# Mutations at an antibody interface with a DUF6894 family protein

Target, a DUF6894 family protein from Devosia nitrariae: MPHYFFDVENGSAFRDYVGRDLASLQAAKREADEALSAAVKNDLSRDTRRDIAINVRDEASIVVLRVALSYSATPPLPQG

Starting antibody Fv: VH: QVQLQESGPGLVAPSQSLSITCTVSGFSLTSYEINWVRQPPGKGLEWLGMIHRSGRASYNSALKSRLSISKDNSKSQVFLKMNSLHTDDTARYYCARMDDSGRDYWGQGTTVTVSS VL: DIVLTQSPASLSASVGETVTITCRASGNVLNRFAWYQQKQGKSPQLLVYYAENLADGVPSRFSGSGSGTQYSLKINSLQPDDFGSYYCQHAWSLITFGGGTKLEIK

Predicted structure:
């Protein structure tokens, strides 16, 4: 079964040394989307703007997929 | 049938090095990672490190300077070496295959006592 | 590094009671979270993986829950065989175990 690693870019680089066995690149994309969502959720208590990416590496250390998100919480416009 | 078995020295003097061998059967080391975990008497589990199927190793950050994990795929053996032993390193040492599939396989562990 | 804070450290309960053990991670572990049981003199045994999936052969009275940084193991209707030690574990980036919970018969 293919093995994939999910590195997080979140201002700093966080390398995944454990990885996961996943049956396909589509399964790896679903895992990356979940990891991205979780990483954004964790940071909402700290910043109003985040650029976060997950780099999916295969066993040859090749990035085969990148998912990324820009998150911002813009203050409401002033009334009047 | 998946099996793992640890073999170690039993008693080791402080400042010396520890070497433990994990012999596996029922699967190939080119297809699965092997983890090392220890447990001091009456205490909790501590992950020491792992060796990836590719041969790369990763280590517990606090112990990294003293640890070396390697393997011989053709002999189905994984090796743990720890340098500069102290009495705090007295523990039961396990090797384990930790799968994402709802099954783990652990050896029964080998006790290492570090004493003068 | 991500630290796991497991609580309580020890717990006394009677057969038939329901208990909950909790574990807090110092950072998000992306649901790569497991629970282990260890009976005296035995190797650890996997109970729950990916936060809420029961390992093979684990009775349904065990359940895991949580996400992000907060995780729990619930044991309904304790049986005599459930007494022992329990450890949380995460497997994102590196692997770390919690400090453990000793579950004793009251």
């Amino acid at each position: 079964m293919p093995h994939y690693f999910f590195d997080v870019e979140n201002g700093s680089a966080f390398r995944d040394y454990v990885g996961r066995d996943l049956a396909s690149l589509q399964a790896a994309k679903r895992e990356a989307d979940e990891a991205l969502s979780a990483a954004v959720k964790n940071d909402l208590s700290r910043d109003t703007r985040r650029d976060i990416a997950i780099n999916v590496r295969d066993e040859a250390s090749i990035v085969v997929l990148r998912v990324a998100l820009s998150y911002s919480a813009t203050p409401p416009l002033p009334q009047g | 049938q998946v099996q793992l078995q640890e073999s170690g020295p039993g008693l080791v003097a402080p400042s010396q090095s520890l070497s433990i061998t994990c012999t596996v059967s029922g699967f190939s080391l080119t297809s699965y990672e092997i983890n090392w975990v220890r447990q001091p008497p009456g205490k909790g589990l501590e992950w020491l490190g792992m060796i990836h199927r590719s041969g790369r190793a990763s280590y517990n950050s606090a112990l990294k300077s003293r640890l070396s994990i390697s393997k011989d795929n053709s002999k189905s053996q994984v090796f743990l070496k720890m340098n500069s032993l102290h009495t705090d390193d007295t523990a039961r040492y396990y090797c384990a295959r930790m799968d994402d599939s709802g099954r783990d396989y652990w050896g029964q562990g080998t006790t290492v006592t570090v004493s003068s | 590094d991500i630290v796991l804070t497991q609580s309580p450290a020890s717990l006394s309960a009677s057969v038939g009671e329901t208990v909950t053990i909790t574990c807090r991670a110092s950072g998000n572990v992306l649901n790569r979270f497991a629970w282990y049981q260890q009976k005296q003199g035995k190797s650890p045994q996997l109970l729950v993986y990916y936060a809420e999936n029961l390992a093979d052969g684990v009775p349904s009275r065990f359940s895991g829950s949580g996400s992000g940084t907060q995780y729990s193991l619930k044991i309904n209707s304790l049986q005599p065989d459930d007494f022992g030690s329990y450890y949380c574990q995460h497997a994102w980036s590196l692997i770390t175990f919690g400090g453990g919970t000793k579950l004793e018969i009251k």

The site comprised strand residues F5, F6 and V8, loop residues M1 to H3, F14 to D21, E59 and S61, and a helical face bearing E31, E34, A35 and A38. Antibody residues carry the prefix H: (heavy) or L: (light) and are numbered sequentially along each chain; unprefixed residues belong to the target. All structures and binding effects here were predicted by a model, and none was measured. Each design was built on and compared with the current lead, initially the starting antibody.

## The R15 to D21 loop and its surroundings

Design 1 combined H:D100F and L:S93N. In CDR-H3, H:D100 had formed a salt bridge with R20 and a hydrogen bond to the D21 backbone; in CDR-L3, L:S93 had hydrogen-bonded to the backbone of R15, Y17 and V18. Predicted affinity was lower. The phenylalanine only grazed V18, and the asparagine bonded only to Y17. Losing the charge partner of R20 probably contributed.

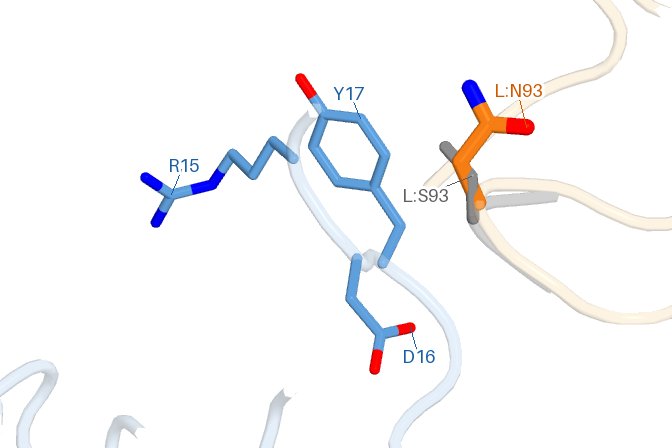
L:S93N near R15, D16 and Y17, with the old side chain gray, the new one orange and target residues blue. These views use one predicted model apiece and draw its polar contacts as dashes; some don't hold up in repeat predictions, and the text doesn't count them.

Design 2 introduced H:R56K in CDR-H2, where arginine had brushed F5, E59 and S61, and L:L94Q, where leucine had packed against Y17. It was expected to be a weaker binder. The new residues merely skimmed S61 and V18, respectively, and H:R53 lost its hydrogen bond to H3. Polar glutamine may have been a poor cover for the Y17 ring.

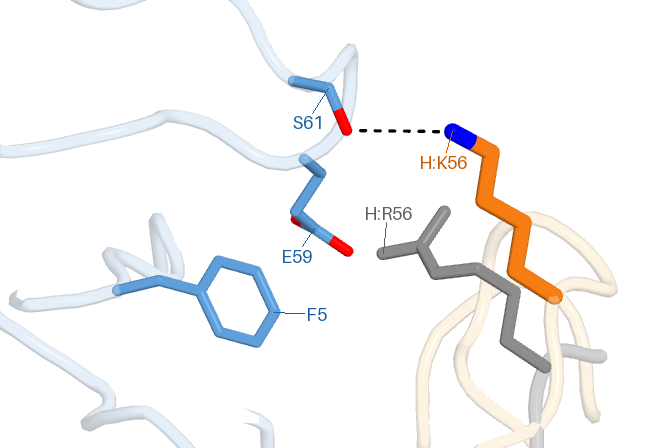
H:R56K with F5, E59 and S61.

Design 3 paired L:Y50W, at a CDR-L2 tyrosine that packed against and hydrogen-bonded to R20, with L:S93D at the backbone-binding serine. It was predicted to bind far worse. No reliable pose emerged, although the missing tyrosine hydroxyl and a new negative charge near D16 were plausible liabilities.

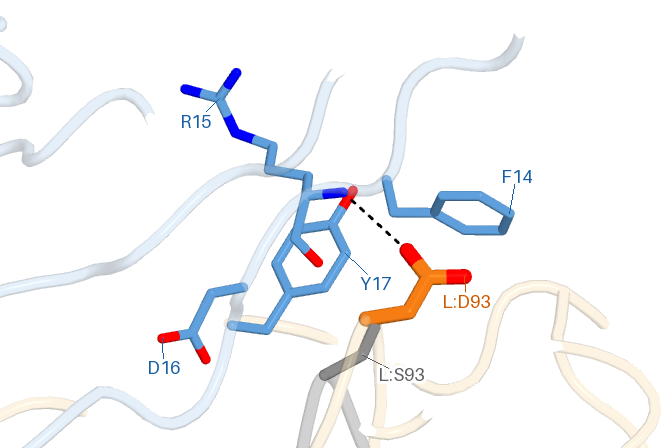
L:S93D beside F14 to Y17.

Design 4 combined H:S54T, at a serine without steady contact, with L:S93N at the same backbone-binding position. Predicted affinity was about unchanged, so the lead stayed. Threonine packed against E59, asparagine bonded to R15 and Y17, and L:W92 gained a hydrogen bond to the F6 backbone. This apparent tolerance of asparagine pointed toward H:D100F as the cost in design 1.

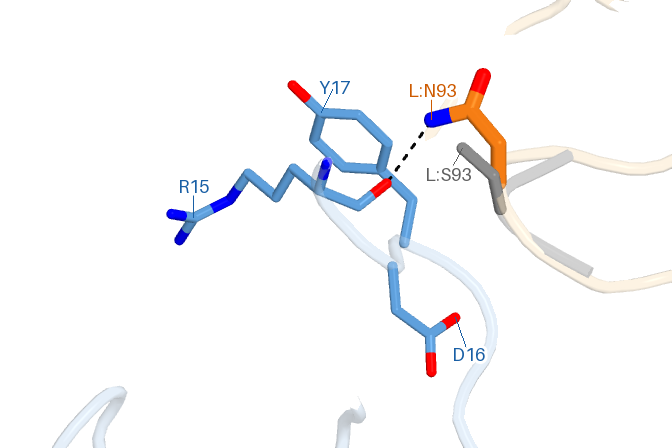
L:S93N with R15, D16 and Y17.

## CDR-L3 at F6, F14 and D16

Design 5 carried L:W92Y and L:S93G, replacing a tryptophan that rested on V8 and the serine bonded to R15, Y17 and V18. It was favored by the calculation and became the current lead. Tyrosine hydrogen-bonded to the F6 backbone and packed against F14 and D16. Glycine kept the Y17 and V18 bonds and added one to D16, while framework residue L:I2 reached F14. The smaller pair may have let the loop sit closer.

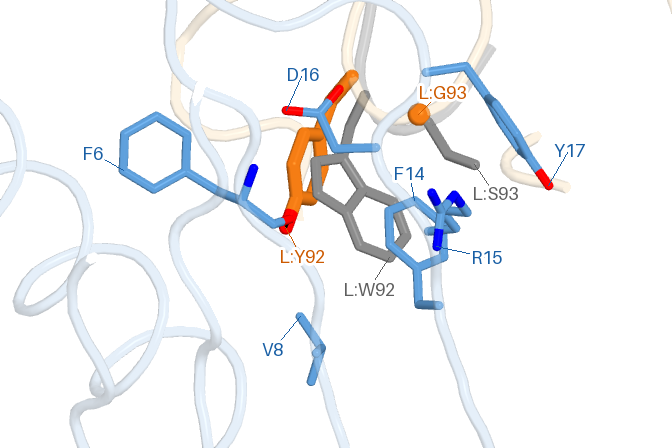
L:W92Y and L:S93G amid F6, V8 and F14 to Y17.

Design 6 made L:Y92R and L:G93V, changing the tyrosine at F6, F14 and D16 and the glycine at D16, Y17 and V18. It was inferior by the score. Arginine made only glancing contacts, valine packed against Y17 and bonded to it alone, and L:I2 left F14. The pair probably disturbed the loop's close fit.

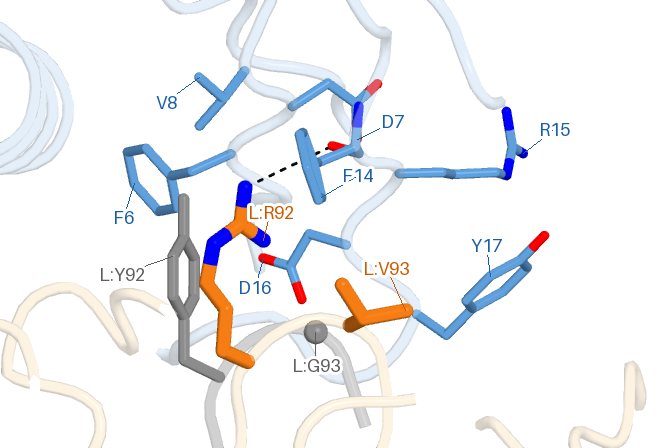
L:Y92R and L:G93V with F6 to V8 and F14 to Y17.

## The helical face and the E59 edge

Design 7 joined H:R56P, at an arginine skirting E59 and S61, to L:L30N in CDR-L1, where leucine lay against A35. Predicted binding was essentially the same, and neither mutation was kept. Proline made no steady contact, asparagine still met A35, and H:H52 regained packing on F5. Neither original side chain appeared essential.

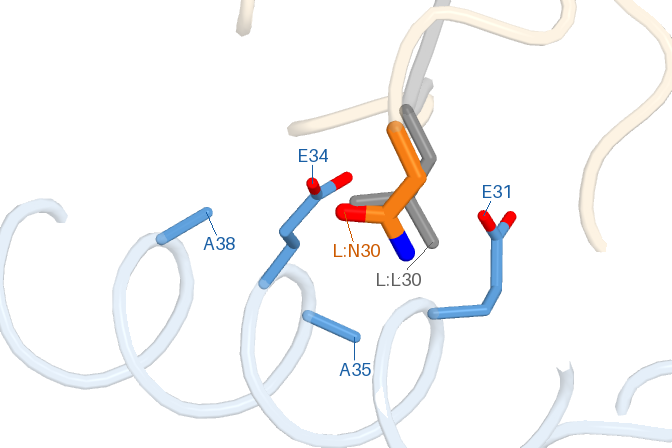
L:L30N facing E31, E34, A35 and A38.

Design 8 introduced H:S54T and H:S101T at serines with no steady target contact. Predicted affinity was higher, and both were carried forward. H:T54 packed against E59 and H:H52 against F5, while H:T101 made no steady contact. The added methyl at position 54 may have helped, but design 4 had included it without a net gain.

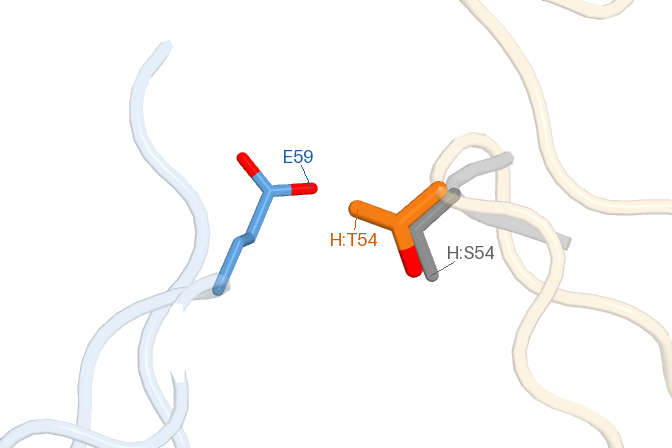
H:S54T next to E59.

## Around F6, Y17 and V18

Design 9 combined H:H52N and L:Y92F. The histidine had packed against F5 and V18 and bonded to the Y17 backbone; the tyrosine had bonded to F6. It was expected to be a much weaker binder. The model could not place it confidently, and loss of either the histidine ring or the tyrosine hydroxyl could have been responsible.

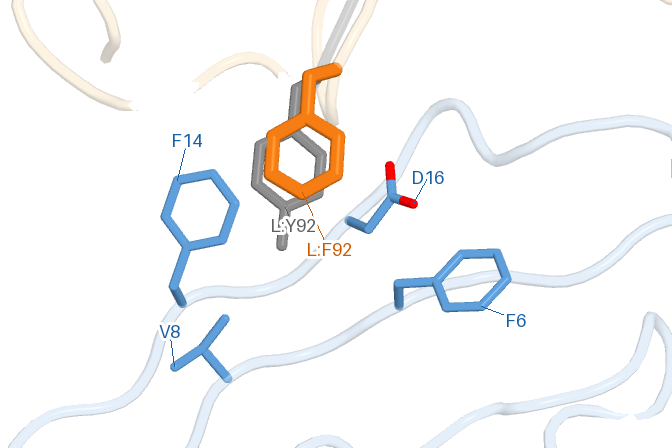
L:Y92F laid onto the earlier design's pose, with F6, V8, F14 and D16.

Design 10 made L:G93L and L:L94V, at the glycine bonded to D16, Y17 and V18 and the leucine covering Y17. Predicted affinity was far lower. L:L93 packed against D16 instead of bonding to it, and valine scarcely reached Y17. L:Y92 lost its F6 bond and, like L:I2, its F14 contact. Bulk at position 93 may have displaced these neighbors.

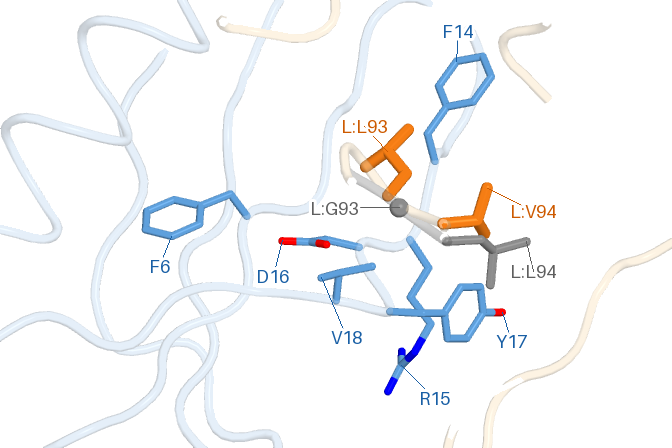
L:G93L and L:L94V with F6 and F14 to V18.

Design 11 introduced L:Y92R and L:L94R, replacing side chains that packed against F14 and D16 and against Y17, respectively. The calculation strongly disfavored it. Its pose was uncertain, but flexible, charged side chains probably suited these aromatic surfaces poorly.

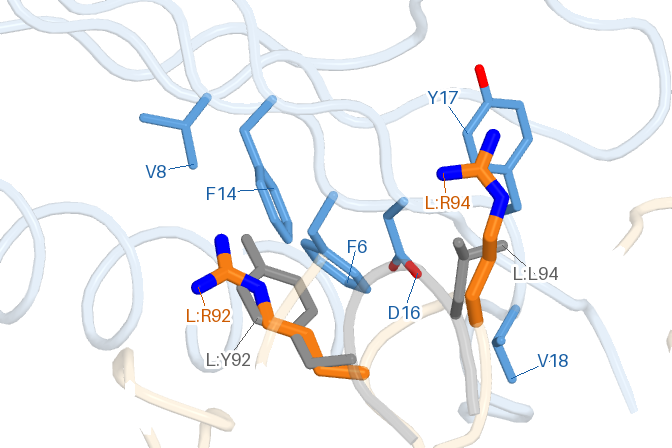
L:Y92R and L:L94R overlaid on the earlier design's pose, with F6, V8, F14 and D16 to V18.

## The acidic patches

Design 12 paired H:R53K with L:R32N. H:R53 had formed salt bridges with D21 and E59 and bonded to the M1 backbone; L:R32 had bridged D16 and E31 and packed against G19 and R20. It was far inferior by the score. No dependable pose was found. Asparagine lacks the charge and lysine the broad guanidinium group, so either may have broken these networks.

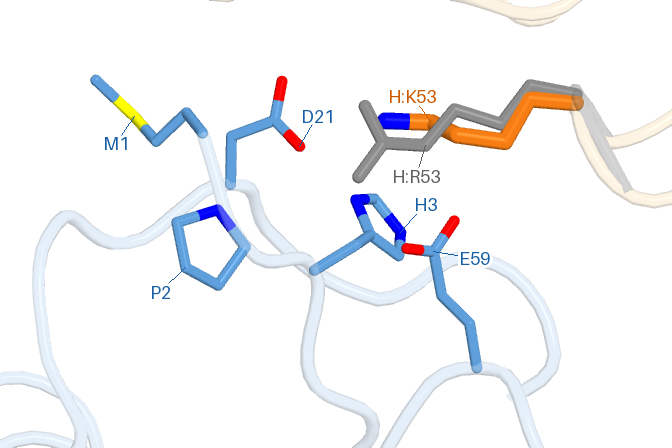
H:R53K placed on the earlier design's pose, with M1 to H3, D21 and E59.

Design 13 combined H:R53S, at the arginine linking M1, D21 and E59, with H:R56Q, at the arginine bordering E59 and S61. It was predicted to bind much worse. Neither new residue held a steady contact, and the pose shifted. Since design 7 had tolerated losing H:R56, H:R53S was the likelier cause.

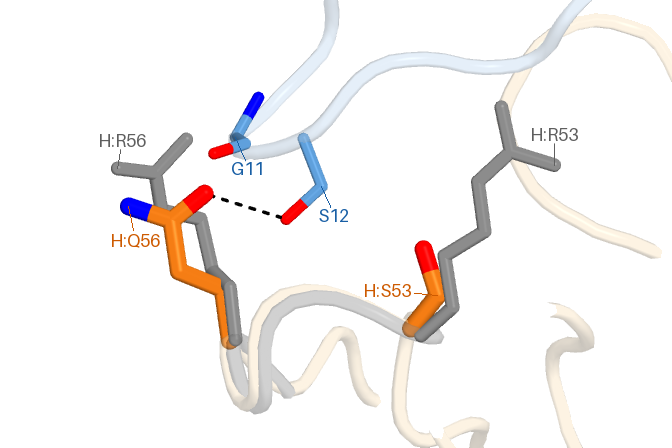
H:R53S and H:R56Q with G11 and S12, the old binder laid onto the new pose.

## The light-chain loops and adjoining heavy-chain positions

Design 14 carried L:L30R, at the leucine on A35, and L:G93P, at the glycine bonded to D16, Y17 and V18. Predicted affinity fell sharply. The pose was unresolved, but proline lacks a backbone NH and restricts conformation, which would likely disrupt this backbone pairing.

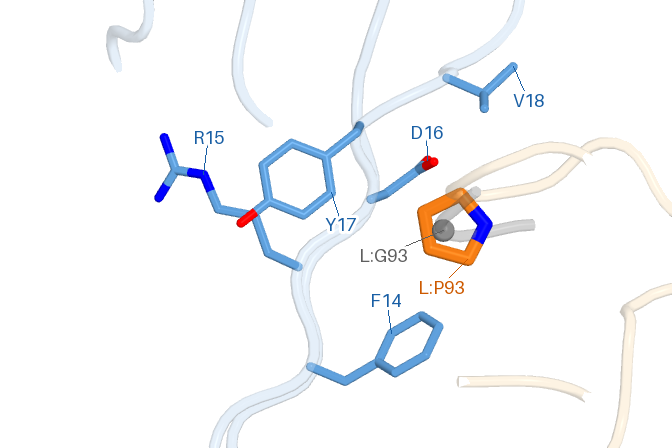
L:G93P superimposed on the earlier design's pose, with F14 to V18.

Design 15 made L:A91S, where alanine had grazed V18, and L:Y92W, at the tyrosine contacting F6, F14 and D16. It was expected to be a far weaker binder. Serine still grazed V18. Tryptophan packed against F6, V8, F14 and D16, but the F6 hydrogen bond and the contact of L:I2 with F14 disappeared. Broader packing apparently did not compensate, though the serine may also have cost something.

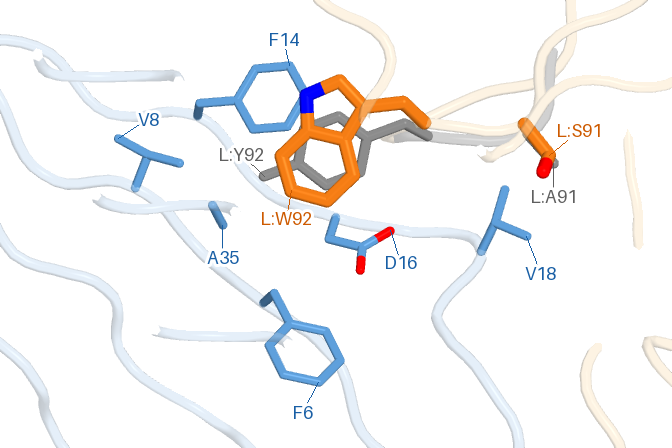
L:A91S and L:Y92W with F6, V8, F14, D16, V18 and A35.

Design 16 joined H:S58G, at a serine just reaching Y17, to L:Y92I, at the tyrosine bonded to F6. It was heavily disfavored by the calculation. No trustworthy pose resulted; isoleucine offers neither ring nor hydroxyl, a possible explanation.

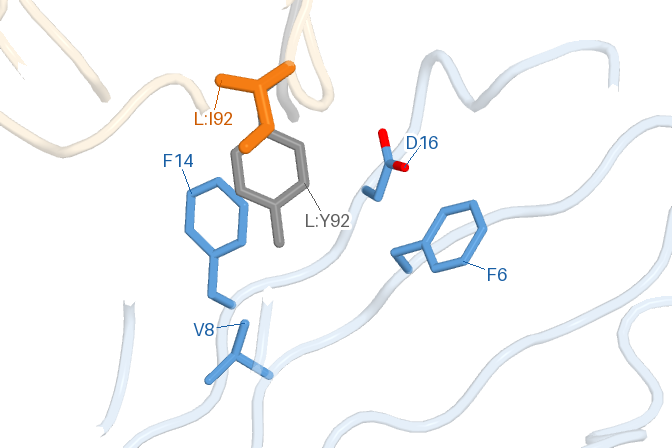
L:Y92I laid onto the earlier design's pose, with F6, V8, F14 and D16.

Design 17 combined H:S58A, at the same serine bordering Y17, with H:R103L, at a CDR-H3 arginine without steady contact. It was predicted to bind better and became the current lead. Alanine packed against Y17 and H:M98 against V18, although H:E33 and H:D99 came near the like-charged D21. A nonpolar methyl may have suited Y17, while H:L103 remained out of contact and could have acted indirectly.

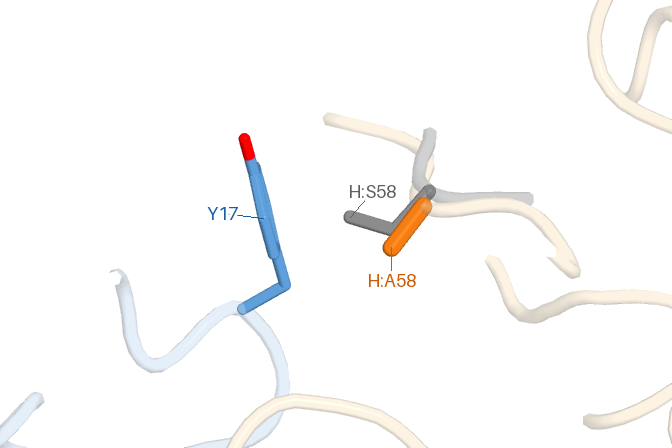
H:S58A beside Y17.

Design 18 introduced H:T54H, at the threonine against E59, and L:R32H, at the arginine bridging D16 and E31. Predicted affinity was lower. The histidines hydrogen-bonded to E59 and E31, respectively, but the salt bridges at position 32 were gone. A shorter, mostly neutral side chain probably could not replace them.

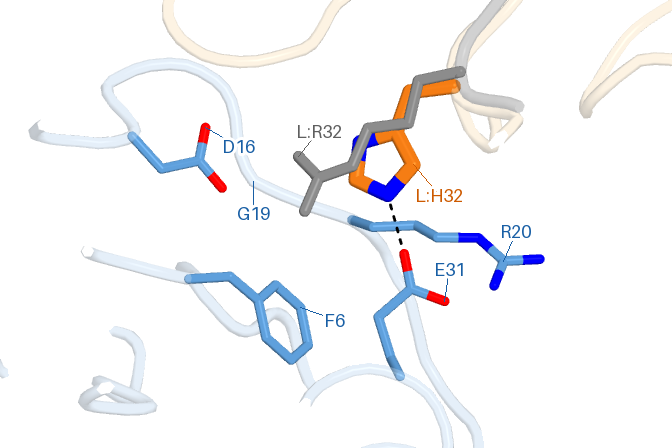
L:R32H with F6, D16, G19, R20 and E31.

## The complete interface

Design 17 was the best overall, with a confidently modelled interface and far higher predicted affinity than the start. It carried H:S54T, H:S58A, H:S101T, H:R103L, L:W92Y and L:S93G.

Final sequence: VH: QVQLQESGPGLVAPSQSLSITCTVSGFSLTSYEINWVRQPPGKGLEWLGMIHRTGRAAYNSALKSRLSISKDNSKSQVFLKMNSLHTDDTARYYCARMDDTGLDYWGQGTTVTVSS VL: DIVLTQSPASLSASVGETVTITCRASGNVLNRFAWYQQKQGKSPQLLVYYAENLADGVPSRFSGSGSGTQYSLKINSLQPDDFGSYYCQHAYGLITFGGGTKLEIK

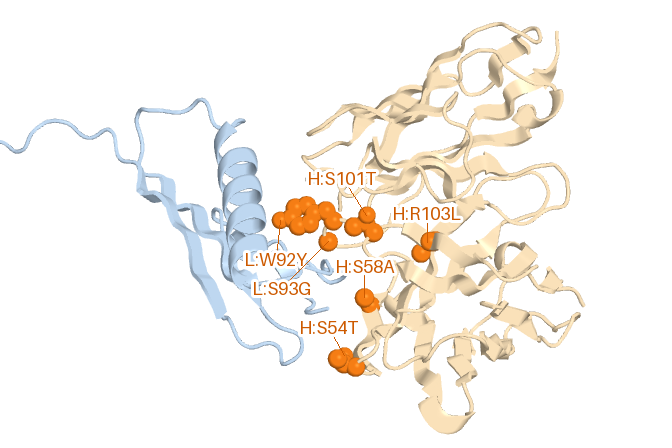
The final complex, with the target pale blue, the binder pale orange and side chains that differ from the start as orange spheres.

Because mutations came in pairs, individual preferences remained inferences. The predictions favored a CDR-L3 fitted closely to the target backbone, with tyrosine at L:92 reaching F6 and F14, glycine at L:93 pairing with D16 to V18, and leucine at L:94 covering Y17. They also favored complementary charge: arginine at H:53 for D21 and E59, arginine at L:32 for D16 and E31, and aspartate at H:100 for R20, supported by L:Y50. H:H52 packed against F5 and V18, and the small side chains H:T54 and H:A58 met E59 and Y17.

H:56 and L:30 appeared more permissive. The predictions argued against removing the salt bridges, replacing L:Y92, placing valine, leucine, proline or aspartate at L:93, or making L:94 shorter or polar.